# Fitting a nanobody to an acidic surface of glutathione peroxidase

A surface rich in carboxylates poses a chemical problem: its charged groups are well solvated, and a binder that displaces their water must offer something in return. The site considered here, on a glutathione peroxidase from Bacteroidota, was largely helical and mixed acidic residues with amides and nonpolar groups. The binder was a nanobody, which presented three loops, CDR1, CDR2 and CDR3.

Target sequence: MSIYDFQIESLEGEKIDFSKYKGKKLLIVNTASECGYTPQYADLQELHENFGDQIEILGFPANNFGGQEPGSNQEIAQFCEKNYGVSFQMFAKINAIGPKQHPLYKLLKEKTGKEPNWNFCKYLVSEDGEEISFYPSSVNPGEIAEKL

Starting nanobody: QVQLVESGGGLVQAGGSLRLSCAVSGRTNFISIMGWFRQAPGKEREFVAGIKWSKGTTYVADSAKGRFTISRDNAKNSVYLQMDSLKPEDTALYYCAARYLFRRDDPSSPEAYDYWGQGTQVTVSS

Predicted complex (target, then binder):
Amino acid sequence: MSIYDFQIESLEGEKIDFSKYKGKKLLIVNTASECGYTPQYADLQELHENFGDQIEILGFPANNFGGQEPGSNQEIAQFCEKNYGVSFQMFAKINAIGPKQHPLYKLLKEKTGKEPNWNFCKYLVSEDGEEISFYPSSVNPGEIAEKL
Amino acid sequence: QVQLVESGGGLVQAGGSLRLSCAVSGRTNFISIMGWFRQAPGKEREFVAGIKWSKGTTYVADSAKGRFTISRDNAKNSVYLQMDSLKPEDTALYYCAARYLFRRDDPSSPEAYDYWGQGTQVTVSS
């Protein structure tokens, strides 16, 4: 199964077809609104604004870590816009780990041997989907920008 | 790294106009904000105007509002400061400055800028 075979609901309820991401790097990030790492949204937004022709940022809210994403999808959308002006693609809240792990995160784990252990873990996917790198929460978006 | 070269300074009579240019080269995709600062003799360097590299949002200091306009030409990797209705108190050495991405400090502060040009002199006679 290819990462480009997914259709995943956006934060606003639209089905997003991943086939449109062919040819661009993807940065897939599990996110939370109430985490010490939540200010990374500002860095992700700047990455989106300055490198959006090379990389797509895909944000996946998840409540798996410390209960730090308790809100509804509507509350998450308001938080992102109001506090950080987020304009990169956000998705409906998912499970990043556990028995109800979203199939995308299951695939990412299968490909890398790694799954998130906290909020703001990142997968960097090559333009053709063949190479996937995992980065822990402590790796800031700016460090990833240096690799582009 | 980023390199900045200012031009367009000179002597002008009060009420006149000048257009300053800043040629930008290097890793420009890491620039957050381009700024113009000025420094008169015996004074500290002060913010004049800034422009977001990605969006083109502009910021103008109160002392320059209505008289100075900052703009950007993406094709030429250049930033401009159009200065109209010039006054003798605008006399200063004008600096172009670049602020890198991922900073959280105040963009009107000189300390928030990572790269500086050598400056171009503007002298406004009465």
């Amino acid at each position: 199964m290819s990462i480009y075979d997914f259709q995943i609901e956006s934060l606003e309820g639209e089905k997003i077809d991943f086939s449109k991401y062919k040819g661009k790097k993807l940065l897939i990030v599990n996110t939370a609104s109430e985490c010490g790492y939540t200010p990374q949204y500002a860095d992700l937004q700047e990455l989106h604004e300055n490198f959006g022709d090379q990389i797509e940022i895909l944000g996946f809210p998840a409540n798996n870590f410390g209960g730090q994403e308790p809100g509804s999808n509507q509350e998450i959308a308001q938080f992102c816009e109001k506090n950080y002006g987020v304009s990169f693609q956000m998705f409906a809240k998912i499970n990043a780990i556990g028995p109800k792990q979203h199939p995308l995160y299951k695939l990412l784990k299968e490909k890398t041997g790694k799954e998130p252990n906290w909020n703001f873990c990142k997968y960097l996917v090559s333009e053709d989907g063949e190479e996937i790198s995992f980065y822990p929460s402590s790796v800031n978006p700016g460090e990833i920008a240096e690799k582009l | 790294q980023v390199q900045l070269v200012e031009s367009g300074g000179g002597l002008v009579q009060a009420g006149g106009s000048l257009r300053l240019s800043c040629a930008v080269s290097g890793r420009t995709n890491f620039i957050s904000i381009m700024g113009w600062f000025r420094q008169a003799p015996g004074k500290e360097r002060e913010f004049v105007a800034g422009i977001k590299w990605s969006k083109g949002t502009t910021y103008v200091a109160d002392s320059a509002k209505g008289r100075f306009t900052i703009s950007r030409d993406n094709a030429k990797n250049s930033v401009y400061l159009q200065m109209d209705s010039l006054k003798p108190e605008d006399t200063a050495l004008y600096y172009c400055a670049a602020r890198y991405l991922f900073r959280r400090d105040d963009p009107s502060s000189p300390e928030a800028y990572d790269y500086w040009g050598q400056g171009t002199q503007v002298t406004v006679s009465s």

All structures and outcomes were computed, with a model's interface score standing in for an assay. Each trial mutated the working design, meaning the best nanobody found up to that point. Residues are numbered sequentially along each chain, not by an antibody convention.

## CDR2 and the edges of the site

In trial 1, S54A in CDR2 slightly shortened a side chain, and predicted binding was improved. The serine had rested against target E49, whereas alanine lay against both E49 and N50. Binder K55 lost its salt bridge to target E49, yet the design still gained. A methyl group may have suited this spot because it could pack closely without a hydroxyl to desolvate. A54 entered the working design.

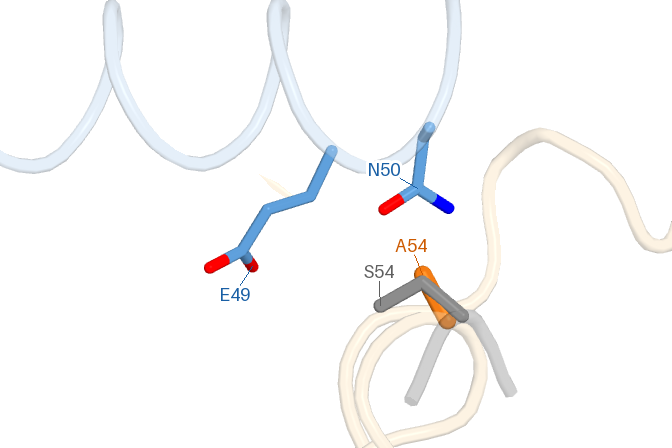
S54A beside target E49 and N50, with the old side chain in gray, the new one in orange and target residues in blue. Only one of the repeated predictions is pictured each time, with dashes for its possible hydrogen bonds; the text follows the consensus of the predictions, so the two can differ.

Trial 2 introduced N29R in CDR1 and left predicted binding essentially unchanged. Like asparagine, arginine lay against target F51 and hydrogen-bonded to N50 through its own backbone. It added a hydrogen bond to the backbone of target N50 and a salt bridge to D53. The cost of desolvating and ordering a long side chain may have offset these additions. The working design kept N29.

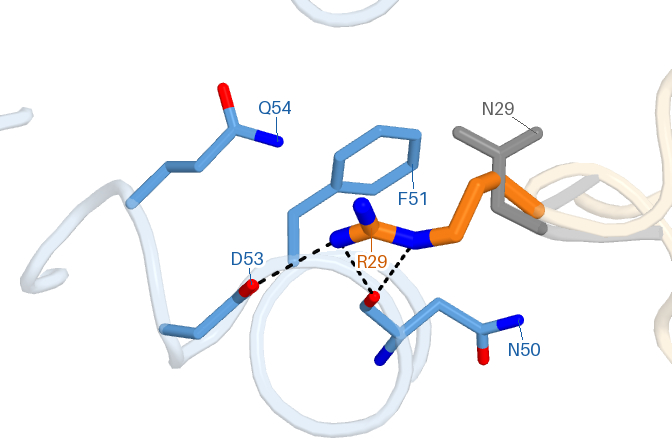
N29R with target N50, F51, D53 and Q54.

With R104Q in CDR3, trial 3 underperformed in silico. Arginine had packed against target P39 and formed a salt bridge with D43, while glutamine offered only a hydrogen bond to D43. A neutral amide was apparently a poor substitute for the reach and charge of arginine, so R104 was retained.

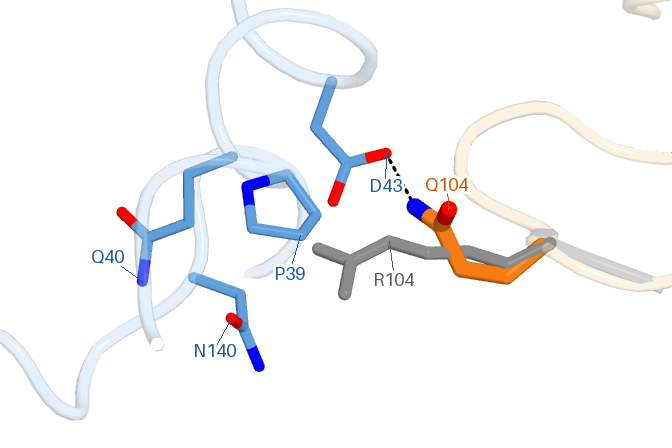
R104Q with target P39, Q40, D43 and N140.

Trial 4 tested K55R in CDR2, and the score could scarcely tell it from the working design. Arginine lay against target E49, as lysine had, and restored the salt bridge lost in trial 1. Together, the two trials suggested that this particular ion pair contributed little. K55 stayed.

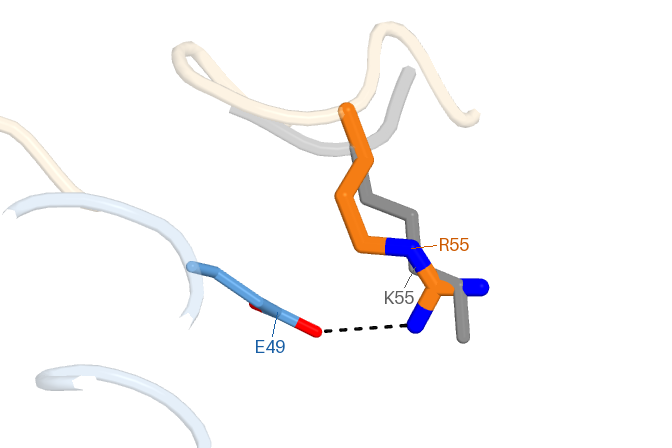
K55R beside target E49.

## CDR3 and the target helices

Trial 5 combined N29S in CDR1 with L101T and R104E in CDR3, and predicted binding was greatly reduced. The model could not place the nanobody reliably, so only the old contacts were informative: binder N29 with target N50 and F51, L101 with target E46 and N50, and R104 with target P39 and D43. A glutamate near the aspartate could have been repulsive, but the loss could not be assigned to one mutation. All three were discarded.

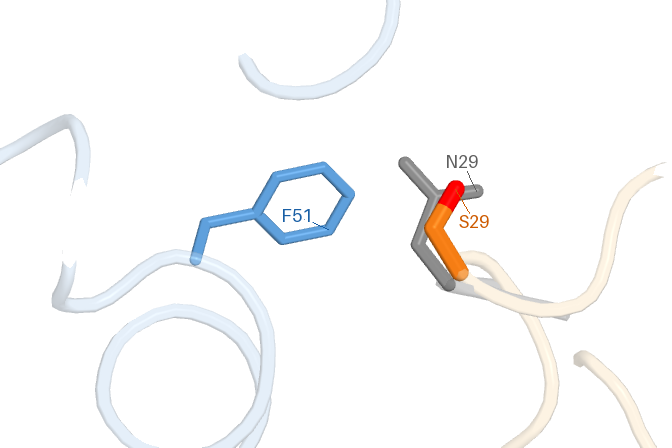
N29S near target F51, with the variant laid onto the earlier design's pose.

F102S, the CDR3 mutation of trial 6, was far inferior by the score. Phenylalanine had packed against target D43, E46, L47, G142 and A145, bridging two helical segments, while its backbone hydrogen-bonded to E46. With serine, no dependable arrangement of the complex emerged. A small polar side chain presumably could not cover the nonpolar surface that the ring had occupied, and F102 was kept.

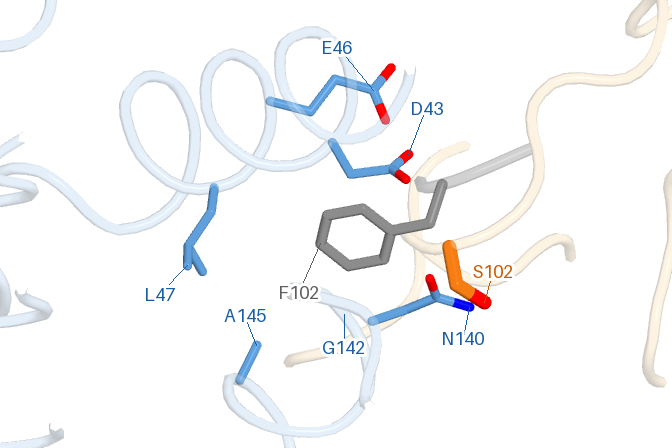
F102S with target D43, E46, L47, N140, G142 and A145.

Trial 7 placed F102R at the same position and also underperformed severely in silico. Again the binding mode was uncertain. Arginine was large and could in principle have paired with target D43 or E46, but it would also have brought charge toward L47 and A145. This patch appeared to call for nonpolar bulk despite its acidic border. The working design was unaltered.

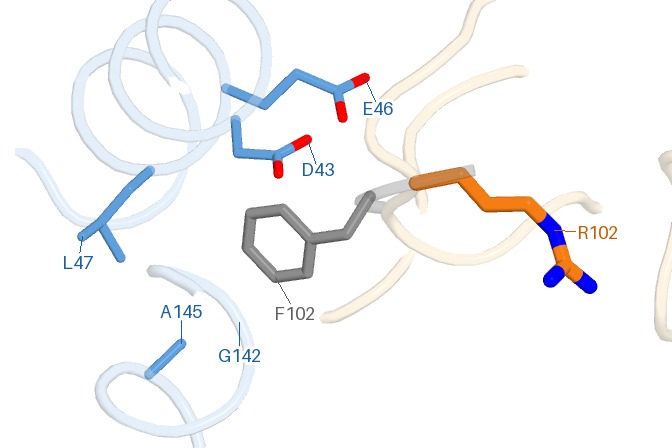
F102R with target D43, E46, L47, G142 and A145, the variant being laid onto the earlier design's pose.

## CDR1 and the neighboring loops

Three CDR1 mutations, N29R, I31V and M34V, made up trial 8, which outperformed the working design in silico. R29 made the same additions as in trial 2, reaching target D53 and the backbone of N50. V31 preserved the main-chain hydrogen bond from I31 to target N50, and position 34 had no persistent target contact as either residue.

Because N29R alone had been neutral, the gain probably required one or both valines, perhaps acting with the arginine. Smaller side chains might have let the loop settle differently, although the contacts did not reveal a mechanism. All three mutations were carried forward.

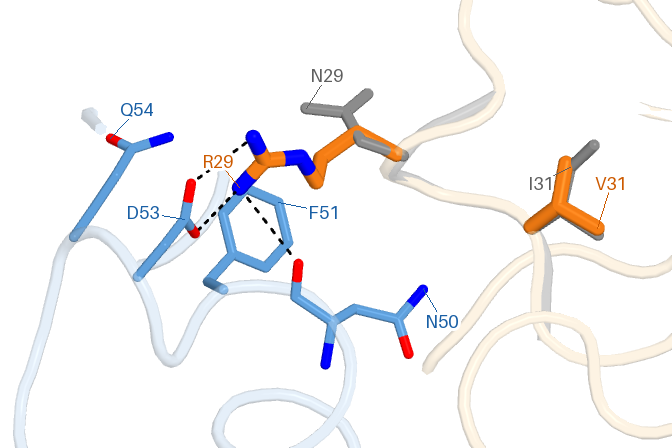
N29R and I31V with target N50, F51, D53 and Q54.

Trial 9 made Y100K in CDR3, and the variant was superior by the score. Neither tyrosine nor lysine touched the target consistently, so direct contacts did not explain the result. Added positive charge near an acidic surface, or a change in the preferred shape of CDR3, could have been responsible. K100 joined the working design.

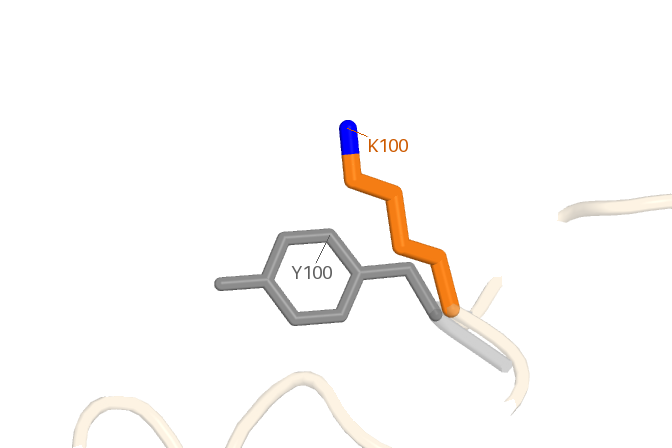
Y100K, with no target residue close enough to be drawn.

In trial 10, T28I in CDR1, A54K in CDR2 and R104S in CDR3 together reduced predicted binding sharply. Threonine had only grazed target N50, and isoleucine made no lasting contact. K54 touched target N50 but no longer E49, and S104 reached neither P39 nor D43. Binder R29 and V31 also lost their main-chain hydrogen bonds to target N50, and binder K55 left E49.

Losses across all three loops suggested a disturbed fit. Removing R104 had been costly before, but crowding by the long lysine could also have contributed. None of the mutations was adopted.

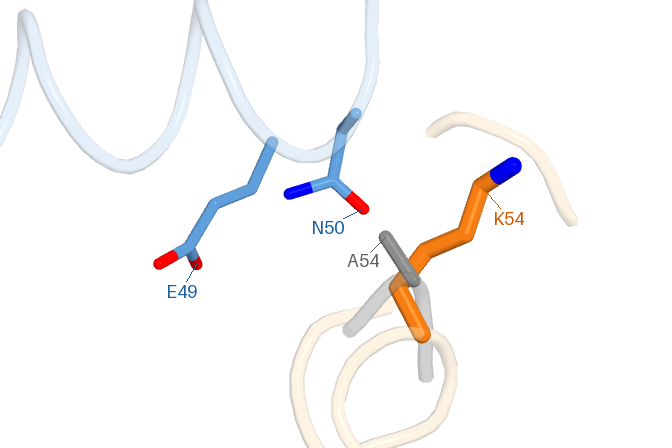
A54K beside target E49 and N50.

Trial 11 restored three starting residues through R29N, V31I and A54S, and proved markedly inferior by the score. N29 gave up the bonds to target D53 and the backbone of N50, while I31 kept its main-chain hydrogen bond. S54 still lay against target E49, but hydrogen-bonded to N50 where alanine had packed.

The new hydrogen bond did not make up for the reversions, and neither did the remaining V34 and K100. The result agreed with trials 1 and 8 without apportioning the loss. The working design kept R29, V31 and A54.

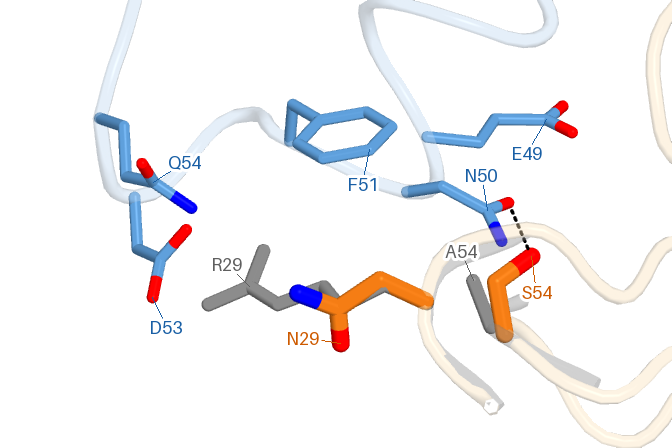
R29N and A54S with target E49, N50, F51, D53 and Q54.

Trial 12 examined F30N in CDR1, and predicted binding was reduced. The ring had packed against target F51, A145 and E146, whereas asparagine merely brushed F51. The salt bridge between binder R27 and target E146 disappeared too. F30 therefore seemed both to cover a nonpolar patch and to help position the nearby arginine, and it was retained.

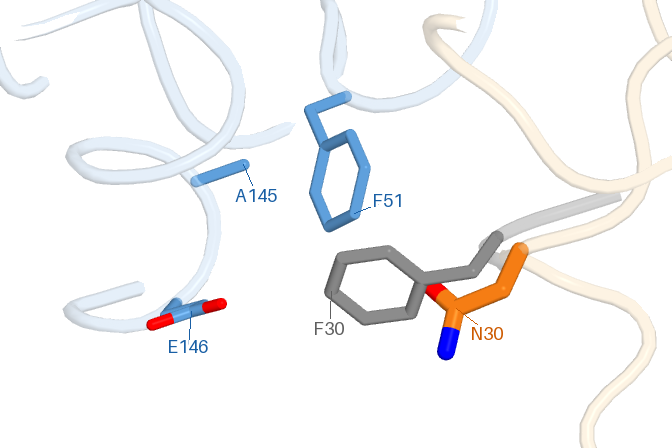
F30N with target F51, A145 and E146.

The combination in trial 13, R27L and S32E in CDR1 with R103I in CDR3, underperformed badly in silico. No trustworthy complex was obtained. Previously, binder R27 had paired with target E146, binder S32 had hydrogen-bonded to target E46, and binder R103 had lightly touched that same glutamate. Removing two positive charges and adding a negative one plausibly ill suited this acidic surface, though the individual effects were not separated. The set was rejected.

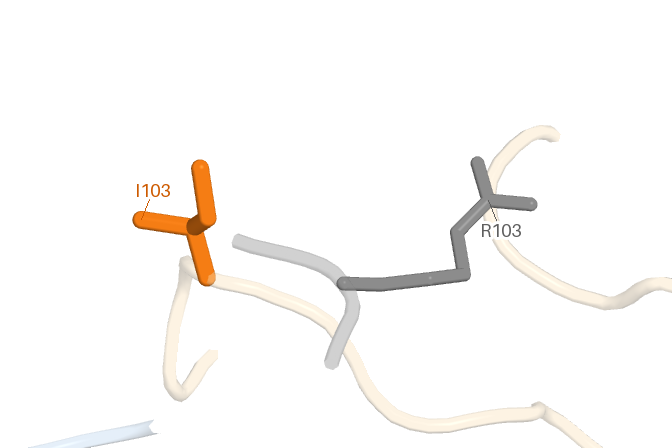
R103I, with the variant laid onto the earlier design's pose and no target residue close enough to be drawn.

## The surface around target E46

Trial 14 joined F30L and S32T in CDR1 to F102V in CDR3, and predicted binding was heavily reduced. The nanobody's placement was again unresolved. Leucine and valine kept the hydrophobic character of the rings that had covered target F51, L47 and A145, but not their size or flat shape. Threonine kept the hydroxyl of binder S32, a partner of target E46, while adding a branch. Chemical similarity was not enough for this combination, although no single culprit could be identified. The working design stood.

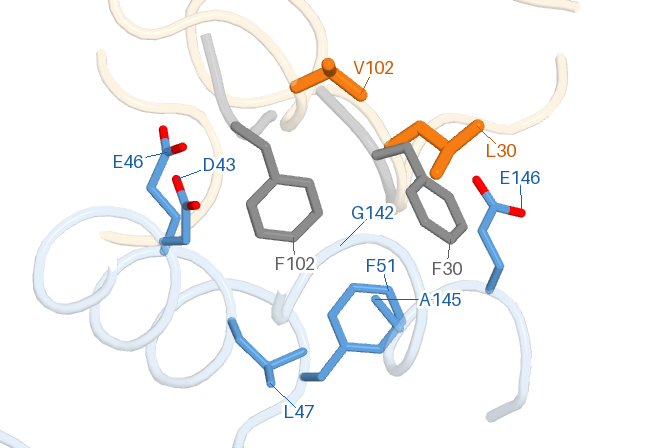
F102V and F30L with target D43, E46, L47, F51, G142, A145 and E146, the variant being laid onto the earlier design's pose.

In trial 15, F102T in CDR3 was much inferior by the score. Threonine packed only against target G142 and E143, losing the ring's contacts with D43, E46, L47 and A145 and the main-chain hydrogen bond to E46. Binder K52 in CDR2 also lost its salt bridge to target E49. These changes suggested that the ring helped to seat the whole nanobody, consistent with the serine and arginine results. F102 remained.

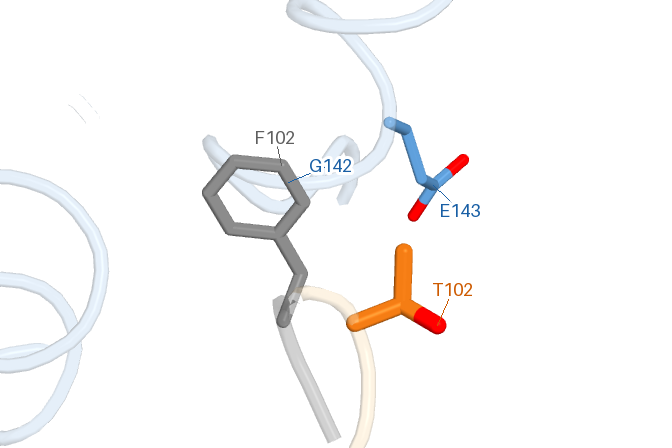
F102T with target G142 and E143, the old binder being laid onto the new pose.

Trial 16 tested L101T in CDR3 on its own, and it underperformed in silico. Leucine had lain across target E46 and N50, but the shorter, more polar threonine reached only E46. Leucine probably served to span these neighboring turns of the helix, a reminder that polar residues also offer carbon surfaces for packing. L101 was kept.

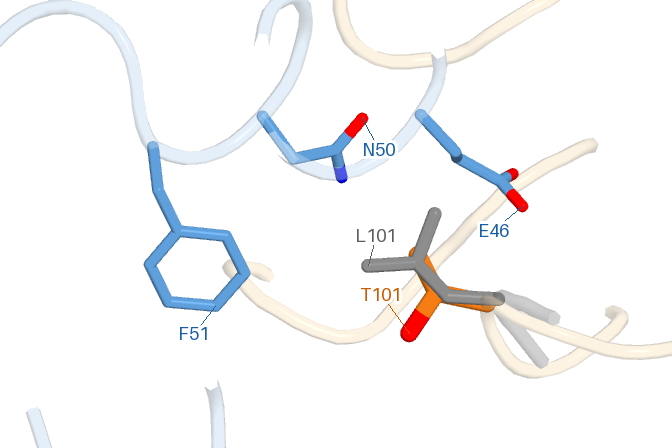
L101T with target E46, N50 and F51.

## The assembled interface

The best design overall was the one established in trial 9, carrying N29R, I31V, M34V, A54 in place of S54, and Y100K. Its predicted binding was greatly improved over that of the starting nanobody, and its interface was modelled with confidence.

Final nanobody: QVQLVESGGGLVQAGGSLRLSCAVSGRTRFVSIVGWFRQAPGKEREFVAGIKWAKGTTYVADSAKGRFTISRDNAKNSVYLQMDSLKPEDTALYYCAARKLFRRDDPSSPEAYDYWGQGTQVTVSS

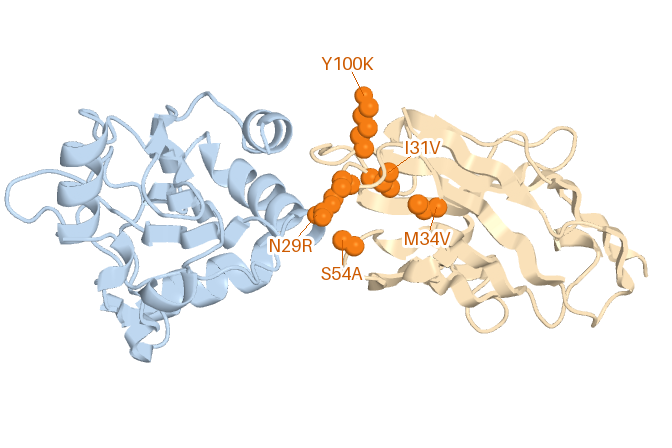
The whole final complex, with the target in pale blue, the binder in pale orange and the side chains that differ from the start as orange spheres.

## What the predictions favored

The predictions favored nonpolar packing bordered by suitably placed positive charge. Binder F102, against target L47, G142 and A145, was the most sensitive position tested singly. Binder F30 supplied a second ring against target F51 and A145, and L101 spanned target E46 and N50. Smaller polar replacements were disfavored at all three positions, as was arginine at 102. Other aromatic residues were not tried.

Among the charged contacts, binder R104 opposite target D43 had the clearest support. Binder R27 with target E146, K52 with target E49, and the hydrogen bond from S32 to target E46 persisted in the best design but were never mutated singly. Lysine and arginine scored alike at binder position 55.

Alanine was preferred to serine at binder position 54, lysine to tyrosine at 100, and R29, V31 and V34 were favored as a group, with the CDR1 backbone still bonded to target N50. The predictions argued against giving up either ring or R104, and, less certainly, against placing acids opposite target D43 or E46. An extra salt bridge did not by itself improve predicted binding.